# Nanobody variants against DOPA 4,5-dioxygenase

The target was DOPA 4,5-dioxygenase from Dipodascaceae: MKDNKPGPNFNANFISYDIHTYYNQNYEGSRQEAKALYDKLVEDFSDEIAKGELNVYDLVDEPAGIHPIGMWEIDFKSPELFSRLVPWYQWNHGNLSVLVHPFSSKGARADHTNHALWIGDRVNLIKDKL

Starting nanobody, numbered sequentially along the chain: QVQLVESGGGLVQAGDSLRLSCAASGLTSRPFDLGWFRQAPGREREFVASINRFGITDYGTDSVKGRFAISRDNAKNTMYLQMNSLKPEDTAVYYCAAWPSEVTRDYADYWGQGTQVTVSS

In silico complex, binder last:
């Protein structure tokens, strides 16, 4: 196995964090809310995105993989960003469910279940694919 | 739309090396893991190697692990398979594949068309 030393990170077992925002792609109001939150995040963290410290992925308006409804996500490695992003989502998430989880040595199943933090209502993920 | 295109296959002699490339596009919806699979005539497709978004690798057998090396260049959206000390039993069509990082590779959804590698004795 290749030795991959963690960078400046949360602890030796967590490489990064992912944050998923869920919305109901079948309801225009939910899609609009998701897009508005997405645009606000891109605006509020534009410097971090430009520096490559925060990765932001496209909205997915359909179920895909483990995600049973519409979703978009970000990832980052910085504890500083964690300390800013989690409160930002707590304040701004509105009606949307948000999953905060690490990428860890325990694997994707643990990260999306035992290691998961939910803001708002929990979404039932399609765990068979984990 | 994710698209994967393999290149670098060909006919070589036992003991030779080849480097396969996989050009990927459309990887914008989520982080993806990438990998190589191969299928010899009359055989089931088998896992060769994978590499996740952080460069962590996995190999299908100890024989492959000692001779093949997978790598990825995220800036170019390209994955490579360096194949050294090739043997006739490595003869197969090699496919690149992609799957979301949270999904096991058994559920890989995106596949290239394949590139033939033929190793003569």
């Amino acid at each position: 196995m290749k030795d991959n030393k963690p960078g400046p990170n949360f602890n030796a077992n967590f490489i990064s964090y992912d944050i998923h925002t869920y919305y109901n792609q079948n309801y225009e109001g939910s899609r609009q809310e998701a897009k508005a939150l997405y645009d606000k995040l891109v605006e509020d963290f534009s410097d971090e995105i430009a520096k490559g410290e925060l990765n932001v992925y496209d909205l997915v308006d359909e179920p895909a993989g483990i995600h049973p409804i519409g979703m978009w996500e970000i990832d980052f490695k910085s504890p500083e960003l964690f300390s800013r992003l989690v409160p930002w989502y707590q304040w701004n998430h509105g009606n949307l469910s948000v999953l905060v989880h690490p990428f860890s040595s325990k694997g994707a199943r643990a990260d999306h279940t035992n290691h998961a933090l939910w803001i708002g209502d929990r979404v039932n993920l399609i765990k068979d694919k984990l | 739309q994710v698209q994967l295109v393999e290149s670098g296959g060909g006919l070589v002699q036992a003991g030779d090396s080849l480097r396969l490339s996989c050009a990927a596009s459309g990887l914008t919806s989520r982080p993806f893991d990438l990998g190589w699979f191969r299928q010899a005539p009359g055989r089931e497709r088998e896992f060769v190697a994978s590499i996740n978004r952080f460069g962590i690798t996995d190999y299908g057998t100890d024989s492959v692990k000692g001779r093949f090396a997978i790598s990825r260049d995220n800036a170019k959206n390209t994955m490579y398979l360096q194949m050294n000390s090739l043997k006739p039993e490595d003869t197969a069509v090699y496919y690149c594949a992609a799957w979301p990082s949270e999904v096991t590779r058994d559920y890989a959804d995106y596949w290239g068309q394949g590139t033939q590698v033929t190793v003569s004795s």

All structures and binding effects described here were computed, not measured.

## F54I+E102F+V103Y

If F54I+E102F+V103Y was made, the binder was predicted to bind far worse. Originally, binder Phe54 lay against target Ile15, Ser16, Lys77 and Phe103, binder Glu102 hydrogen-bonded to target His67, and binder Val103 touched target Lys129. The variant could not be placed reliably. Adjacent aromatic rings may have crowded CDR3, but no change was isolated.

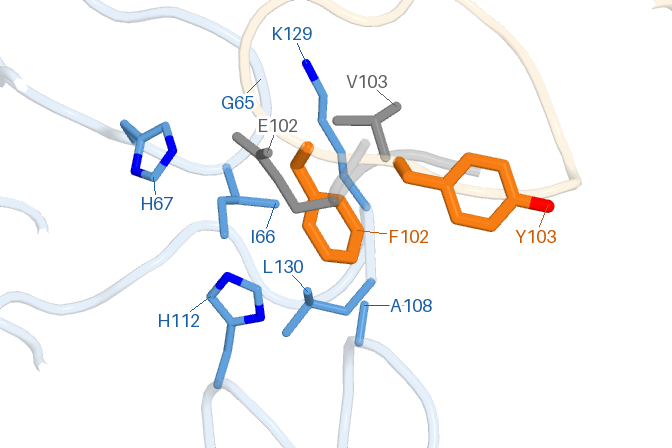
E102F and V103Y near target Ile66, His67 and Lys129, with old side chains gray, new ones orange and target residues blue. Throughout, dashed lines are the polar contacts of just the one model drawn; some don't hold up in repeat predictions, and the text doesn't count them.

## S29L+E102L+Y107S

Computationally, the binder carrying S29L+E102L+Y107S bound far less favorably than the starting design. No dependable pose emerged. Binder Ser29 had only grazed the target, but leucine could not reproduce Glu102's hydrogen bond to target His67, and serine lacked the Tyr107 ring that had rested on target Lys129.

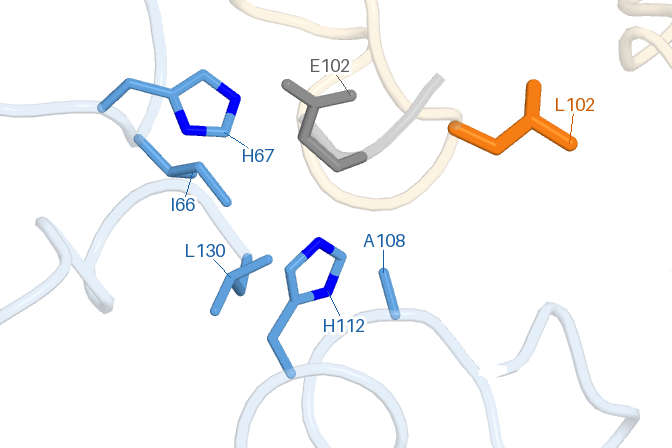
E102L laid onto the earlier pose, near target Ile66, His67 and His112.

## T28K

Introduced into the binder, T28K left predicted affinity about the same and was not kept. The threonine's side-chain hydrogen bond to target Asp58 disappeared, while the bond between their backbones survived and binder Pro31 gained contact with target Glu73. The hydroxyl therefore seemed dispensable.

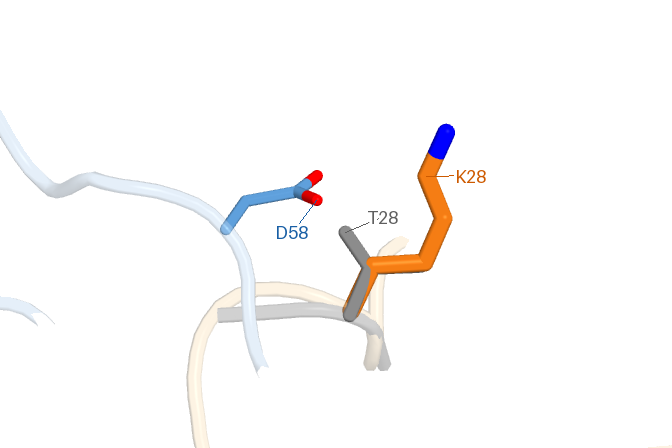
T28K beside target Asp58.

## F54V

For F54V, the direction of predicted binding was upward, and this variant became the current lead. The smaller CDR2 side chain gave up target Ser16 and Lys77 but still met Ile15 and Phe103. Binder Arg53 also settled against target Phe103, although binder Thr104 lost its backbone hydrogen bond to target Lys129. Valine may have preserved hydrophobic contact while giving the neighboring arginine room.

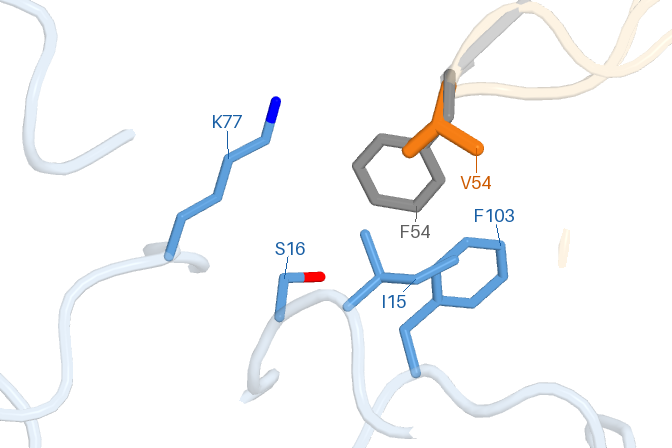
F54V among target Ile15, Ser16, Lys77 and Phe103.

## R30D+V103A+Y107K

With R30D+V103A+Y107K, the binder was expected to bind far worse than the current lead. Its placement was uncertain, but charge repulsion was plausible. Aspartate replaced binder Arg30 near target Glu73, and lysine replaced binder Tyr107 beside target Lys129. Alanine also offered that target lysine less surface than binder Val103 had.

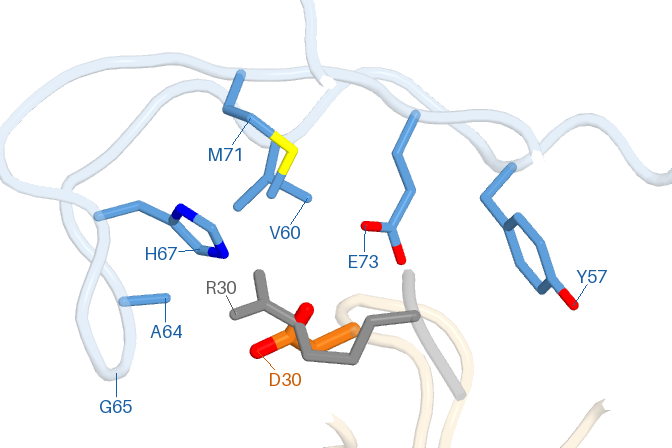
R30D near target Tyr57, Met71 and Glu73.

## S29T+R30H+T104A

In the modelling, S29T+R30H+T104A bound more favorably than the current lead, and these changes were carried forward alongside F54V. Each position went from a glancing contact to a definite one. Binder Thr29 rested on target Val60, binder His30 met target Met71, and binder Ala104 restored the backbone hydrogen bond to target Lys129.

Binder Glu102 also gained contact with target His112, though it came close to the like-charged target Glu73. A closer fit of CDR1 and CDR3 probably outweighed that repulsion, but no change could be credited alone.

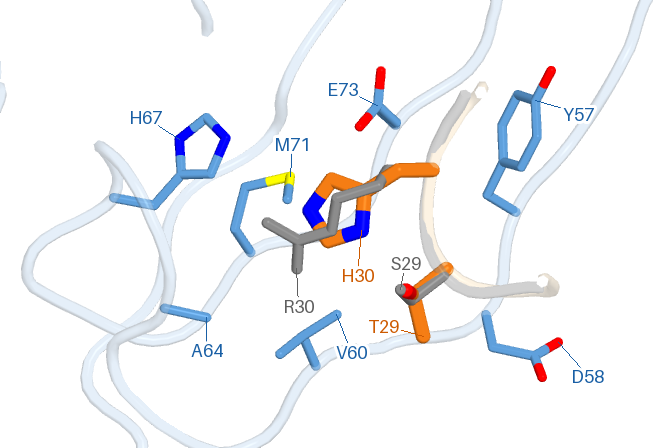
R30H and S29T near target Tyr57, Val60 and Met71.

## T28N

Introducing T28N roughly conserved predicted affinity, so the current lead stayed. Asparagine retained the backbone and side-chain hydrogen bonds to target Asp58 and added packing against it. As with lysine earlier, the result suggested that the backbone bond mattered more than the side chain's own contacts.

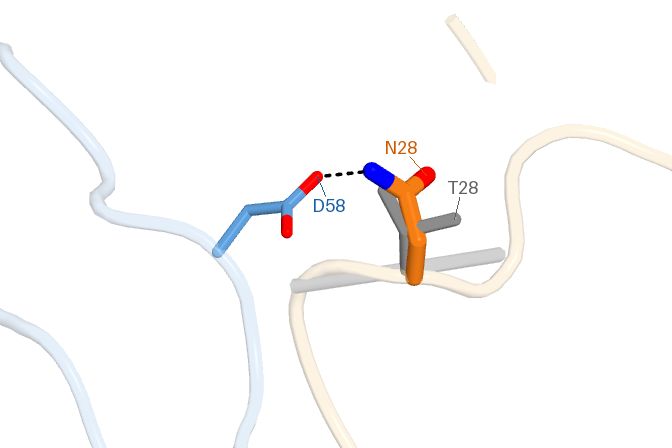
T28N beside target Asp58.

## P31G

P31G sent predicted binding sharply downward. Binder Pro31 had lain against target Tyr57, whereas glycine made a backbone hydrogen bond to target Glu73 instead. Proline offers an aromatic ring a nonpolar surface and also stiffens a loop, and the new bond apparently could not compensate for losing it.

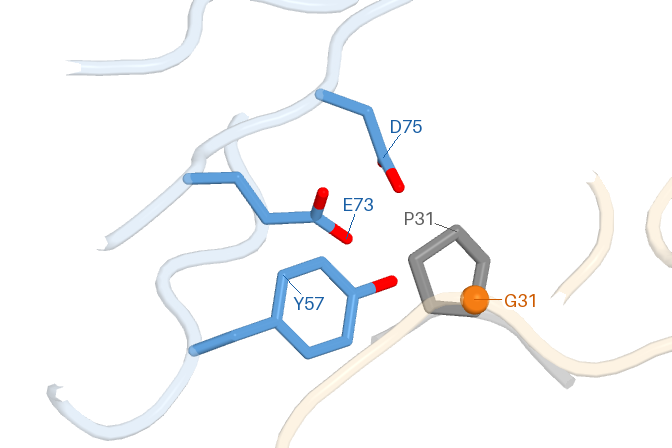
P31G near target Tyr57, Glu73 and Asp75.

## Y107F

If Y107F was made, the binder was predicted to bind about equally well, and tyrosine was retained. Either ring lay against target Lys129. This suggested that the aromatic surface, which suits lysine's long aliphatic chain, supplied the contact without help from the hydroxyl.

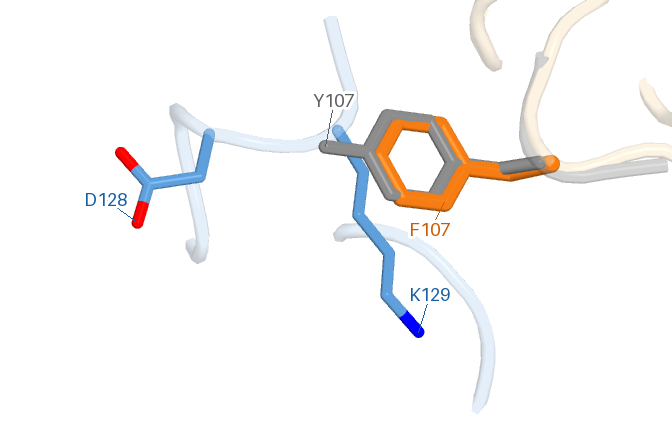
Y107F beside target Asp128 and Lys129.

## R53M

Computationally, the R53M binder compared very unfavorably with the current lead. Binder Arg53 had formed salt bridges with target Asp18 and Asp75 and leaned on target Phe103. Methionine found no lasting contact, and binder Val54 lost target Phe103 too. A long neutral side chain seemed a poor substitute for positive charge at this acidic patch.

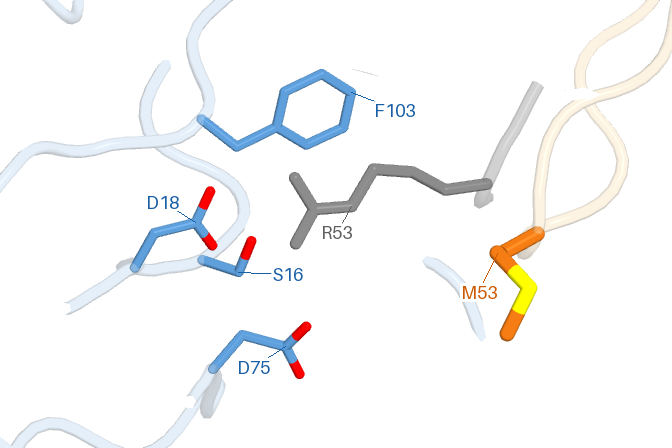
R53M near target Asp18, Asp75 and Phe103.

## N52K

Introduced into the current lead, N52K compromised predicted affinity. Binder Asn52 had only brushed target Phe103, whereas the new lysine and binder Ile56 both pressed against it. However, binder Arg53 and Val54 lost that ring, and the arginine's salt bridge to target Asp18 broke. Lysine appeared to displace more useful contacts than it supplied.

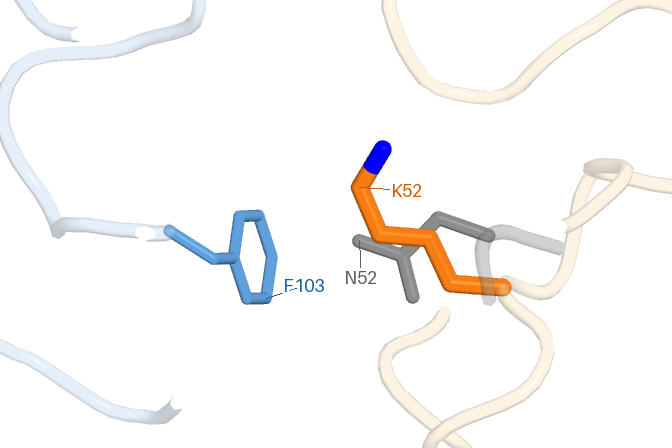
N52K beside target Phe103.

## T28F+H30Y+P31K

For T28F+H30Y+P31K, predicted binding fell steeply. Binder Lys31 kept contact with target Tyr57 and formed salt bridges with Asp18, Glu73 and Asp75, while binder Val103 reached target Gly65. Yet binder Phe28 lost the hydrogen bonds to target Asp58, and binder Tyr30 lay on target Val60 and Ala64 instead of Met71. The added charge pairing apparently did not repay the disruption of CDR1.

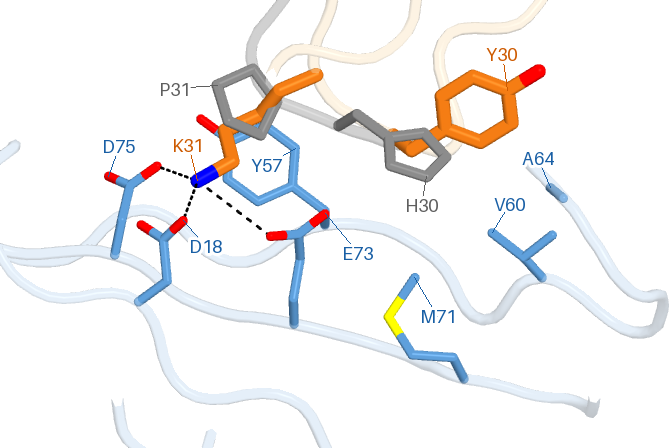
P31K and H30Y near target Asp18, Tyr57, Val60, Glu73 and Asp75.

## T29V

With T29V, the binder was expected to bind far worse. Valine is nearly threonine's shape, yet it lost contact with target Val60, and the pose shifted. Binder Thr28 lost its hydrogen bonds to target Asp58, binder His30 reached target Tyr57, and binder Arg53 traded target Phe103 for Tyr57 and a salt bridge to Glu73. The threonine hydroxyl may have supported the loop's position, though the contacts did not show how.

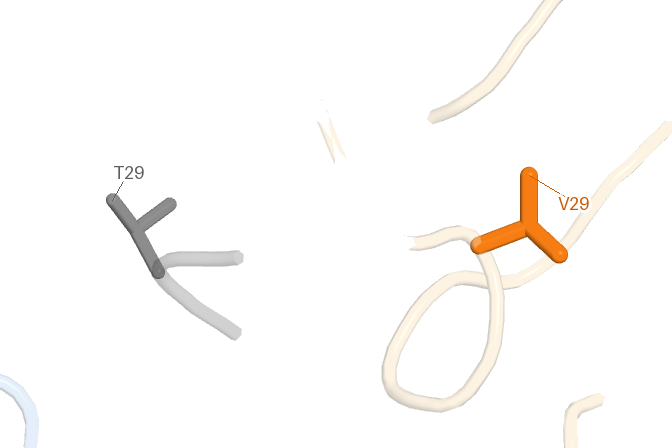
T29V, with the old binder laid onto the new pose.

## T28F+T29V+P31K

The modelled binder carrying T28F+T29V+P31K bound much less favorably than the current lead. Binder Phe28 and Val29 no longer held target Asp58 and Val60, and binder Glu102 drew away from target His112 and Glu73. Binder Lys31 again paired with target Asp18, Glu73 and Asp75, and binder His30 hydrogen-bonded to target Tyr57. Since T29V alone had been very damaging, the lysine's own effect remained unresolved.

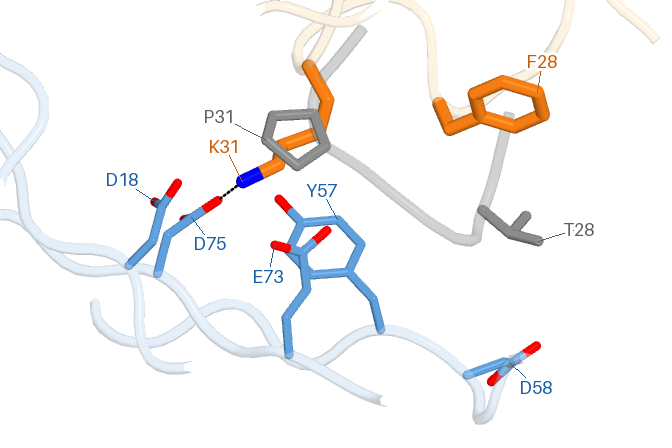
P31K and T28F near target Asp18, Tyr57, Asp58, Glu73 and Asp75.

## T29I+R53G+A104G

Introducing T29I+R53G+A104G severely compromised predicted affinity. No trustworthy arrangement of the complex was found. Removing binder Arg53's charge and Thr29's hydroxyl echoed earlier costly changes. Glycine at binder position 104 could in principle still bond to the backbone of target Lys129, but may have loosened CDR3.

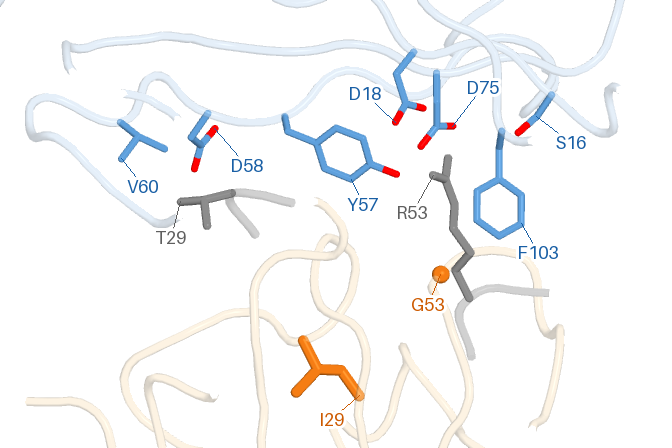
R53G and T29I near target Asp18, Val60, Asp75 and Phe103.

## T29P+V103L+Y107A

The direction of computed binding for T29P+V103L+Y107A was strongly downward. The pose was too uncertain to interpret. Proline may have distorted the binder loop beside target Asp58 and Val60, while alanine removed the ring against target Lys129. Binder Val103 had made only faint contacts, leaving leucine's role unclear.

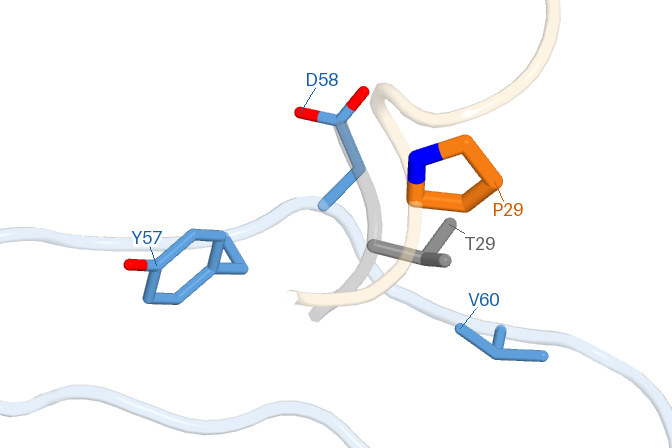
T29P near target Tyr57, Asp58 and Val60.

## H30K

If H30K was made, the binder was predicted to bind worse. Histidine had rested on target Met71, whereas lysine merely skimmed it and its neighbors, much as the original arginine had. Binder Glu102 shifted its packing from target His112 to His67, and binder Tyr107 lost target Lys129. A compact ring seemed to fit here better than a long, flexible cation.

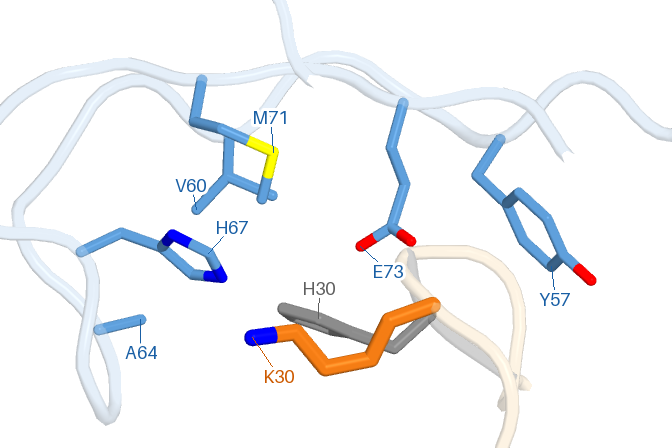
H30K near target His67, Met71 and Glu73.

## The final design and the target's preferences

The best design was S29T+R30H+F54V+T104A, predicted to bind far better than the start, with a confidently modelled interface.

Final sequence: QVQLVESGGGLVQAGDSLRLSCAASGLTTHPFDLGWFRQAPGREREFVASINRVGITDYGTDSVKGRFAISRDNAKNTMYLQMNSLKPEDTAVYYCAAWPSEVARDYADYWGQGTQVTVSS

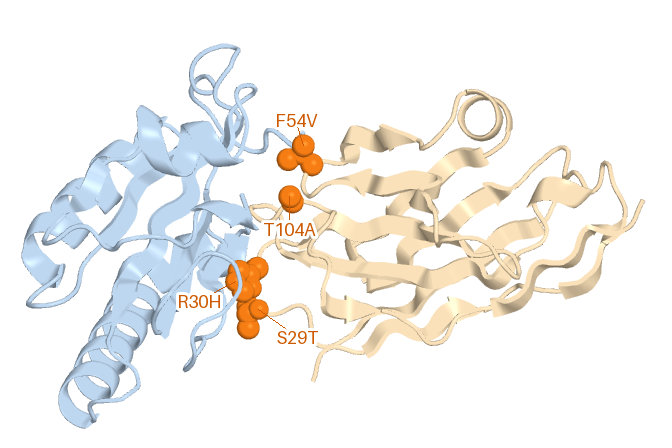
The whole final complex, with the target pale blue, the binder pale orange and side chains that differ from the start as orange spheres.

In the binder's CDR2, the predictions favored arginine at 53, facing target Asp18 and Asp75, beside a small hydrophobic residue at 54 against target Phe103. In CDR1, they favored a residue at 28 that preserved the backbone bond to target Asp58, as threonine, asparagine and lysine did. Binder Thr29, His30 and Pro31 then fitted against target Val60, Met71 and Tyr57, respectively.

In CDR3, the favored design held target Lys129 with the backbone of binder Ala104 and an aromatic ring at 107. Binder Glu102 met target Ile66, His67 and His112, although it was never changed alone.

The predictions argued against valine at binder position 29, glycine at 31, lysine at 30 or 52, and loss of the charge at 53. New salt bridges did not rescue any variant that lost its hold on target Asp58.